# Tuning a minibinder against a Priestia DUF3907 family protein

Target, a DUF3907 family protein from Priestia: MQEHAVQKQVEFAQTKLSVIEQKLQHYLNYTNITVLEREGKEKEEYPLLLSDLRRLSVHCLEAKEACTMFLTTKAVPSAQAQQLLKRIYQRCVLEFFNPKNDLWYENSRASYTGSDAIHFRFEAPNSVHVLFRNIEEPFLSLQEELQMYEKNYFAN

Starting binder, 86 residues: MNLDSIRGYSPEEKREVVKELIEFTEFVLDFFASQGGDDGASAMPDENKAVLRRSLDLAAEISENFDPDDREIFLSAVERLRRRLQ

This is the structural model for those sequences.
């Protein structure tokens, strides 16, 4: 019954993860601590920022690759596709909105447009703000589409 | 992902990349094993196997520079997964 809907979710996720991964990889290829210190001031947050972005980039890349493999496989069982979607929610979406080093956090406003979804806990250089404006909308779209896979509670 | 794209990563970040490559490979193999009833590789298209082999090769390349304890743990895991891929 839900097989068509779950496959559409994997297609949706693959598309959004492709945008996210491309933006993260491009940024990380041209950005290191030296670049950030030249753009802004020296900050102890920069290694932790790059660590969180690098982890997110790896998770999103692997998730995108898994989506591609699942979509090229005929007869993908809904249960396996749901396992993939749950993994994407936990490792990509939740980690973006709840970063390990707590350098930023999600605005709780449901009505914002896809900018200002994230507040930084430190004065981040402009290139970081530009990056986040480019990836916020795809992450928000994934959050909305996959929110049924949130593991924080048992179905009431 | 390749060795050049992670050259500037810290040792801890490189260990995390290796863990992720191993976990990704195992996740995909377990998925195909549930469909085929065997070790997973026999049910998997050759292009998917090639992607997984490249991931394991990258994990092994990164692990060569780890301290001996980490190197042994990660290379052992890579070899175990290589056997599942044939």
């Amino acid at each position: 019954m839900q097989e068509h809907a779950v496959q559409k979710q994997v297609e949706f996720a693959q598309t959004k993860l492709s945008v996210i991964e491309q933006k993260l990889q491009h940024y990380l290829n041209y950005t290191n601590i030296t670049v950030l210190e030249r753009e802004g001031k020296e900050k102890e947050e920069y290694p932790l920022l790059l660590s969180d972005l690098r982890r997110l980039s790896v998770h999103c890349l692997e998730a995108k690759e898994a989506c591609t493999m699942f979509l090229t496989t005929k007869a993908v069982p809904s249960a396996q596709a749901q396992q993939l979607l749950k993994r994407i929610y936990q490792r990509c979406v939740l980690e973006f909105f709840n970063p390990k080093n707590d350098l930023w956090y999600e605005n709780s406003r449901a009505s914002y447009t896809g900018s200002d979804a994230i507040h930084f806990r430190f004065e981040a250089p402009n290139s970081v703000h530009v990056l986040f404006r480019n990836i916020e909308e795809p992450f928000l779209s994934l959050q909305e589409e996959l929110q049924m896979y949130e593991k924080n509670y048992f179905a009431n | 992902m390749n060795l050049d794209s992670i050259r500037g990563y810290s040792p801890e970040e490189k260990r995390e990349v290796v863990k992720e490559l191993i976990e990704f490979t195992e996740f995909v193999l377990d998925f195909f094993a549930s469909q085929g009833g065997d070790d997973g590789a026999s049910a998997m298209p050759d292009e998917n196997k090639a992607v997984l082999r490249r991931s394991l090769d990258l994990a092994a390349e990164i692990s060569e520079n780890f301290d001996p304890d980490d190197r042994e743990i990660f290379l052992s895991a890579v070899e175990r997964l290589r056997r599942r891929l044939q």

The site is mostly helical, running from charged target residues such as R54, R55 and E62 to a greasier patch around M69, F70 and P77, with R87 and R91 alongside. The binder covers it mainly with helix 1, assisted by helix 2 and its N-terminal loop.

All structures and outcomes here come from a prediction model, not from measurement. Each step mutates the baseline, the best binder so far, and is compared with it.

## Step 1: E23→D and A59→V

Binder E23, in helix 1, only grazes target R87 and R91, while A59, in helix 2, has no lasting contact.

Predicted binding is stronger, and both mutations enter the baseline. The shorter D23 forms salt bridges with those arginines, whereas V59 stays off the target. Better charge pairing is the likely reason, though neither mutation is tested alone.

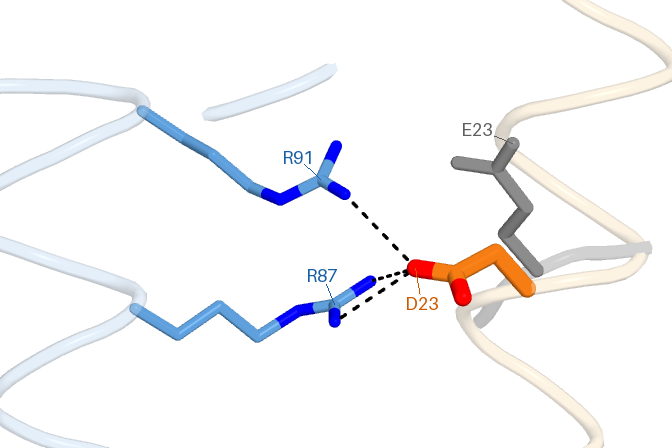
E23→D beside target R87 and R91, with the old side chain gray, the new one orange and target residues blue. In every panel, a dashed line is a polar contact in that particular model; only those that persist from model to model count as bonds in the text.

## Step 2: E20→K and F24→Y

In helix 1, binder E20 hydrogen-bonds to target H59 and pairs with R91, despite sitting near acidic E62. F24 lies against target E62, E65 and A66.

Predicted affinity is far lower, so the baseline stands. K20 loses the salt bridge and approaches target R55, where repulsion is plausible. Y24 also shifts toward target A63 and R87, so either could be responsible.

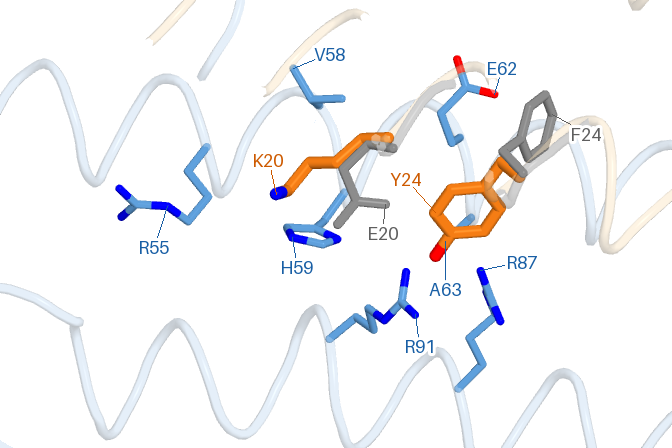
E20→K and F24→Y among target R55, H59, E62, R87 and R91.

## Step 3: M1→Y and E13→Y

Binder M1 rests on target L61 and E65. E13, in helix 1, touches target S51 and forms a salt bridge with R54.

The pair is dropped, with much weaker predicted binding. Y1 keeps the same partners, and Y13 merely leans on target R54. The rings may fit poorly, but the contacts don't explain so large a loss.

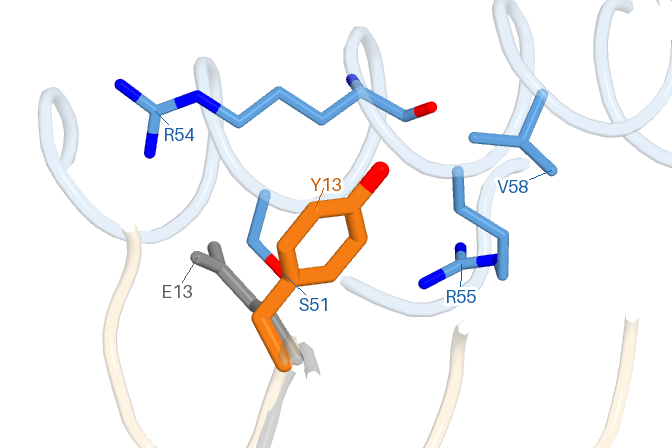
E13→Y near target S51, R54, R55 and V58.

## Step 4: L21→Y and P45→Y

Binder L21, in helix 1, meets target E62 through packing and a backbone hydrogen bond. Loop residue P45 just brushes target T72.

Predicted affinity falls sharply, and neither mutation stays. Y21 retains both interactions and Y45 settles against target T72, yet binder M1, L3 and F31 lose contacts. Added bulk or the loss of a loop-stiffening proline may unsettle the fit.

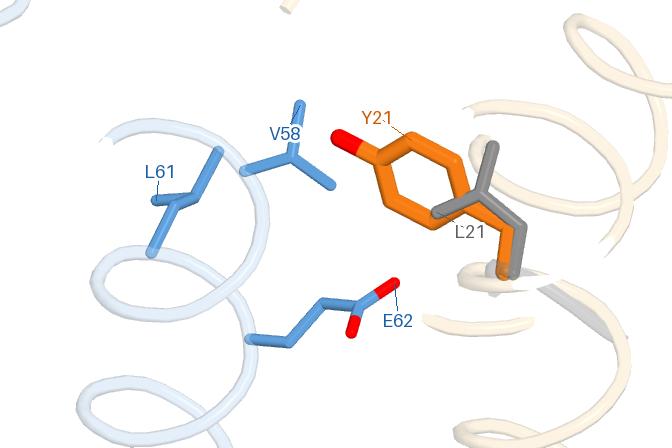
L21→Y next to target V58, L61 and E62.

## Step 5: N2→G and F31→K

Binder N2 makes a backbone hydrogen bond to target Q25. F31, in helix 1, nestles among target F70, T73, V76, P77 and Q80.

Binding is predicted to be weaker, leaving the baseline unchanged. G2 loses its contact, and K31 abandons the patch to hydrogen-bond with target Q83. A charge probably suits this largely nonpolar spot poorly.

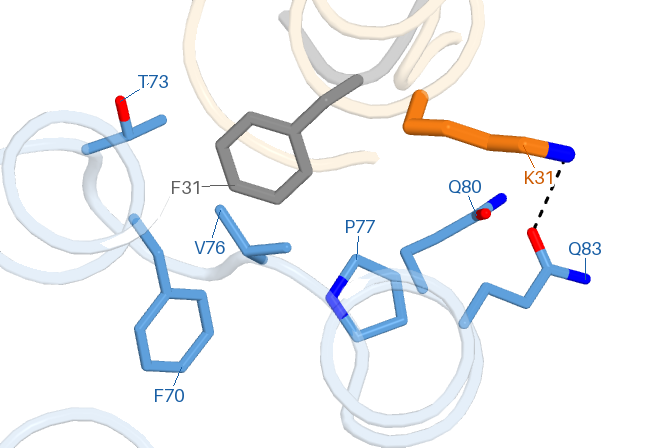
F31→K with target F70, V76, P77, Q80 and Q83.

## Step 6: F24→M and D39→G

Binder F24 still covers target E62, E65 and A66, and loop residue D39 has no regular partner.

Predicted affinity is about the same, so the baseline stays. M24 lies against target E62 and R87, binder V28 gains target A66, and G39 makes no steady contact. An aromatic ring appears optional at 24.

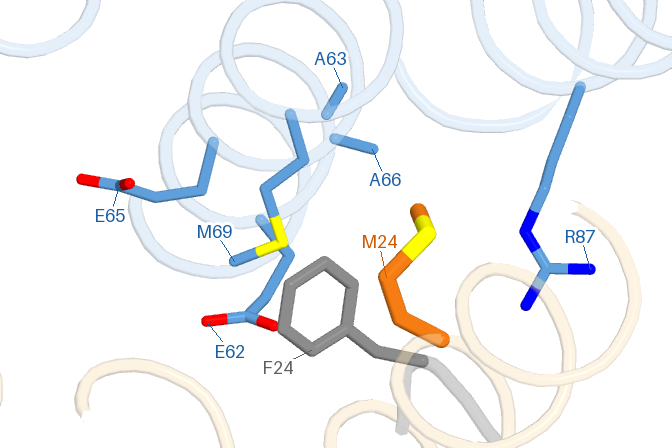
F24→M among target E62, E65, A66 and R87.

## Step 7: F24→M and S55→K

The same replacement of binder F24 now accompanies a mutation of S55, a helix 2 residue with no stable target contact.

Predicted binding strengthens, making this the new baseline. M24 sits as in step 6, while K55 forms salt bridges with target E62 and E65. Since F24→M brought no gain there, the lysine reaching this acidic pair is the likelier contributor.

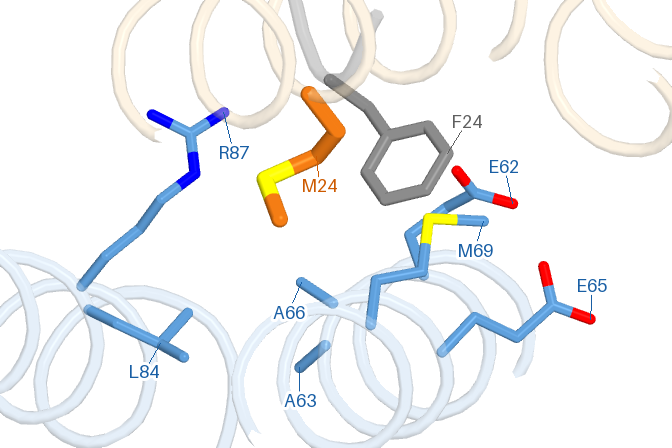
F24→M with target E62, A66, M69 and R87.

## Step 8: E12→M and F31→Y

Binder E12, in helix 1, has no consistent partner, while F31 occupies the patch around target F70 and P77.

Predicted affinity hardly moves, and neither is adopted. M12 stays clear of the target. Y31 preserves the ring's packing and adds a hydrogen bond to target T73, which may only repay the cost of taking its hydroxyl out of water.

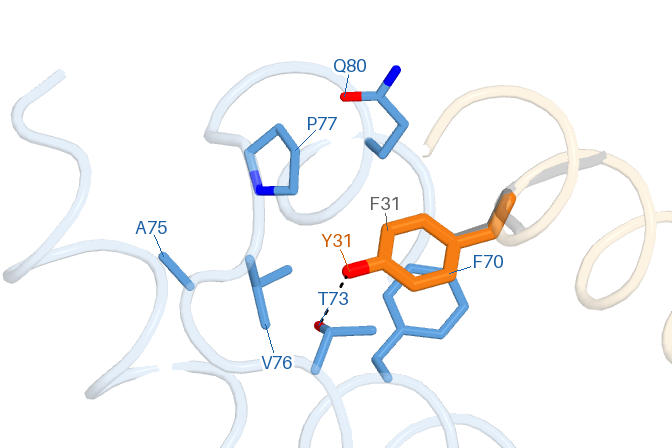
F31→Y beside target F70, T73, V76, P77 and Q80.

## Step 9: N48→M and V51→L

Binder N48 and V51, in helix 2, both touch target M69, and N48 hydrogen-bonds to target T72.

With predicted binding essentially level, the baseline holds. Both replacements still meet target M69, and M48 trades the hydrogen bond for packing on T72. Extra nonpolar bulk seems to add little here.

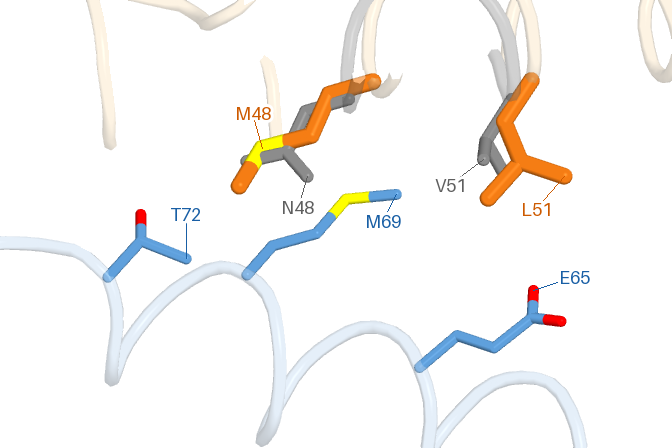
N48→M and V51→L near target M69 and T72.

## Step 10: M1→Q and K55→H

Binder M1 touches target L61, and K55 pairs with target E62 and E65.

Predicted affinity is similar, so nothing carries forward. Q1 loses its contact, while H55 hydrogen-bonds to both glutamates. Reaching them with a hydrogen-bond donor may matter more than carrying a full charge.

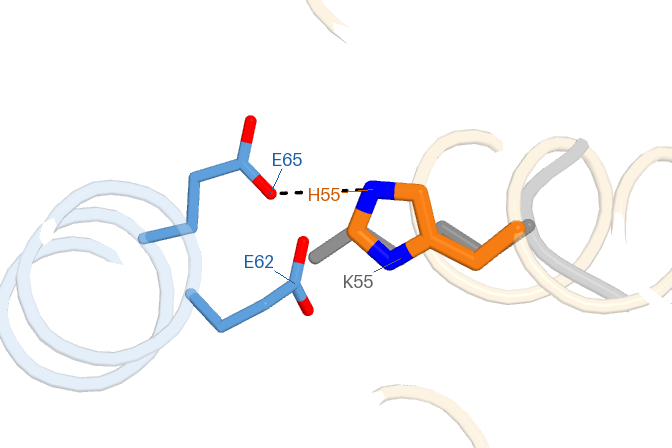
K55→H facing target E62 and E65.

## Step 11: E20→H and F31→L

Binder E20 now lies against target V58, H59 and E62 and pairs with R87 and R91. F31 remains in its patch.

Predicted binding shows little change, and the baseline remains. H20 keeps target H59 and E62 but loses the salt bridges, and L31 retains only target Q80. The contacts don't explain this tolerance, though it suggests neither original side chain is indispensable.

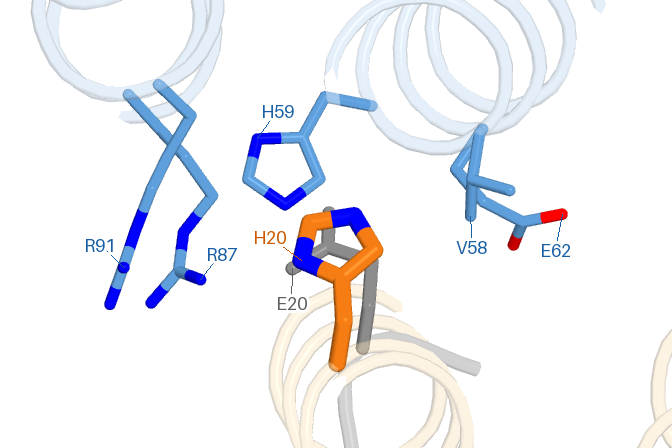
E20→H among target H59, E62, R87 and R91.

## Step 12: Y9→L and V51→F

Binder loop residue Y9 leans on target R54, and V51 on target M69.

Predicted affinity is lower, and both are discarded. L9 still touches target R54, but binder E13 loses its salt bridge there. F51 spreads onto target E65 as well as M69. Possibly the arginine prefers an aromatic neighbor, or phenylalanine crowds position 51.

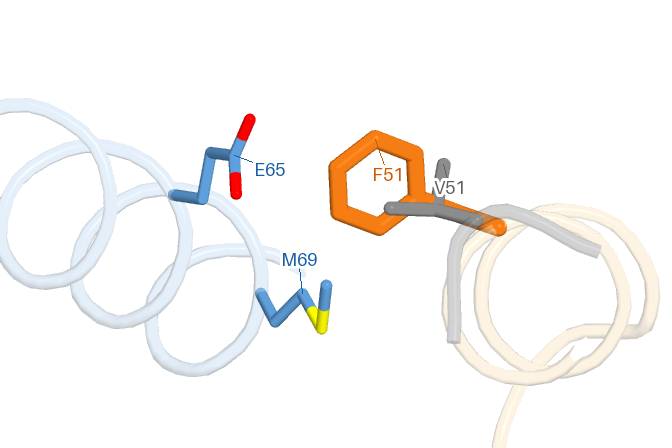
V51→F against target E65 and M69.

## Step 13: Y9→W and Q35→L

Binder Y9 again starts against target R54, while Q35, in helix 1, touches target P77.

Stronger predicted binding puts both mutations into the baseline. W9 spans target R54 and V58, and L35 covers target T73 and P77. Broader nonpolar coverage at opposite ends of the site probably helps, though the credit can't be divided.

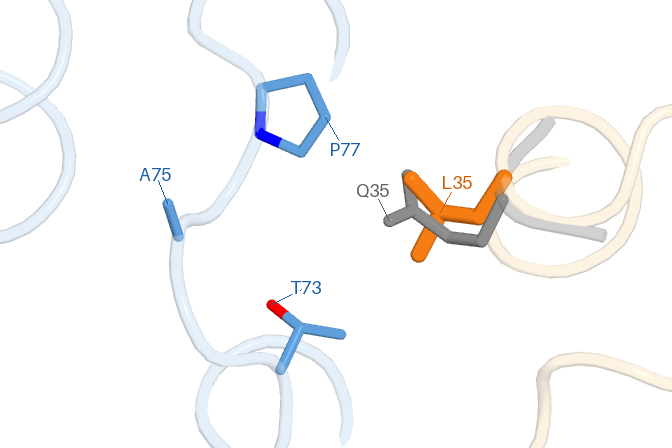
Q35→L beside target T73, A75 and P77.

## Step 14: E13→K and E16→Y

In helix 1, binder E13 pairs with target R54 and touches S51, while E16 pairs with target R55.

Predicted binding weakens, so both glutamates stay. K13 hydrogen-bonds to target S51 but sits near positive R55. Y16 rests on target R55 and hydrogen-bonds to H59. These contacts apparently can't offset the lost salt bridges and added repulsion.

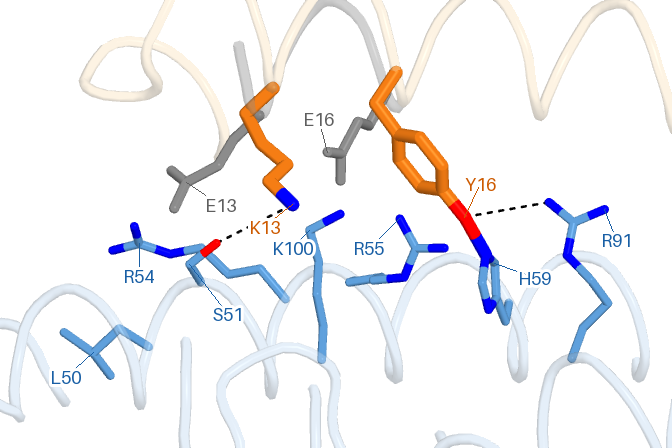
E13→K and E16→Y near target S51, R54, R55 and H59.

## Step 15: E13→V and V17→I

Binder E13 has its usual partners, target S51 and R54. V17, a helical turn along, scarcely reaches target V58.

Predicted affinity is comparable, and the pair isn't kept. V13 touches only target S51, while the longer I17 now packs against target V58. Either that compensates, or the salt bridge contributes little.

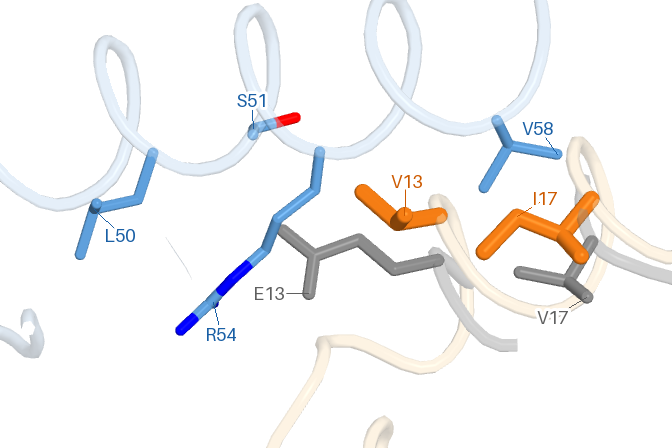
E13→V and V17→I with target S51, R54 and V58.

## Step 16: E20→A and L52→D

Binder E20 contacts target V58, H59, E62, R87 and R91. L52, in helix 2, rests on target M69.

Predicted affinity drops, and the baseline is retained. A20 keeps only target V58 and H59, and D52 loses its contact. Since H20 was tolerated without salt bridges, lost packing seems the likelier cause, especially with an acid replacing leucine beside the methionine.

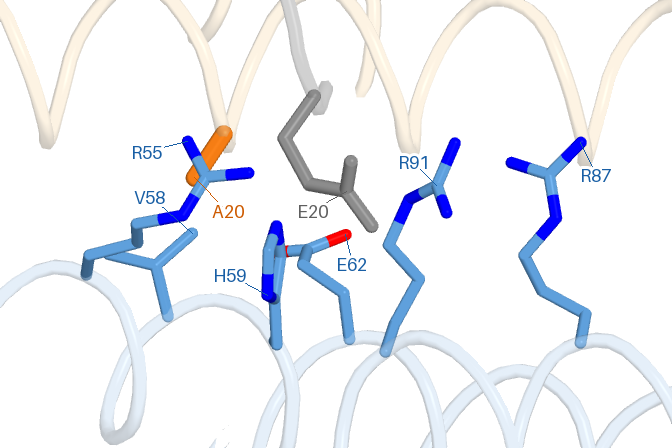
E20→A among target V58, H59, E62, R87 and R91.

## Step 17: E13→Q and L21→G

Binder E13 pairs with target R54, and L21 lies against target E62.

Predicted binding is roughly unchanged, so neither mutation is taken up. Q13 hydrogen-bonds to target R54, G21 hardly reaches target E62, and binder E16 gains target H59 and R91. Neither the charge at 13 nor the side chain at 21 looks essential.

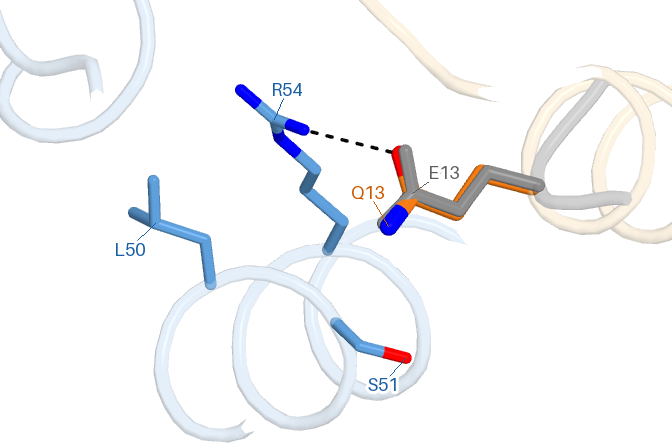
E13→Q near target L50, S51 and R54.

## The resulting design

The best design comes from step 13 and carries Y9→W, E23→D, F24→M, Q35→L, S55→K and A59→V. Its modelled interface is confident, and its predicted binding is far stronger than the starting binder's. D23's early salt bridges, however, are not among its steady contacts.

Final binder: MNLDSIRGWSPEEKREVVKELIDMTEFVLDFFASLGGDDGASAMPDENKAVLRRKLDLVAEISENFDPDDREIFLSAVERLRRRLQ

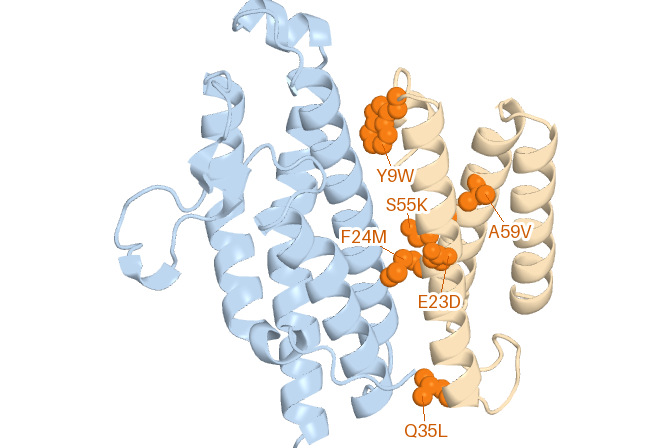
The final complex, with the target pale blue, the binder pale orange and side chains that differ from the start as orange spheres.

## What this target wants

The predictions favor nonpolar coverage of target M69, F70 and the T73–P77 loop, supplied by binder F27, V28, F31, F32, L35, V51 and L52. Position 31 accepts phenylalanine, tyrosine or leucine, and 24 accepts phenylalanine or methionine. At the other end, they favor a large aromatic at binder 9 over target R54 and V58.

Between these areas, they favor lysine or histidine at binder 55 facing target E62 and E65, and acids at 16, 20 and possibly 23 near the target's arginines. Binder 20 also tolerates histidine, and 13 tolerates valine or glutamine as well as glutamate.

Because mutations come in pairs, the warnings are tentative. The predictions disfavor lysine at binder 13, 20 or 31, stripping the packing from 20 and 52, and the tyrosine pairs at 1 and 13 or at 21 and 45.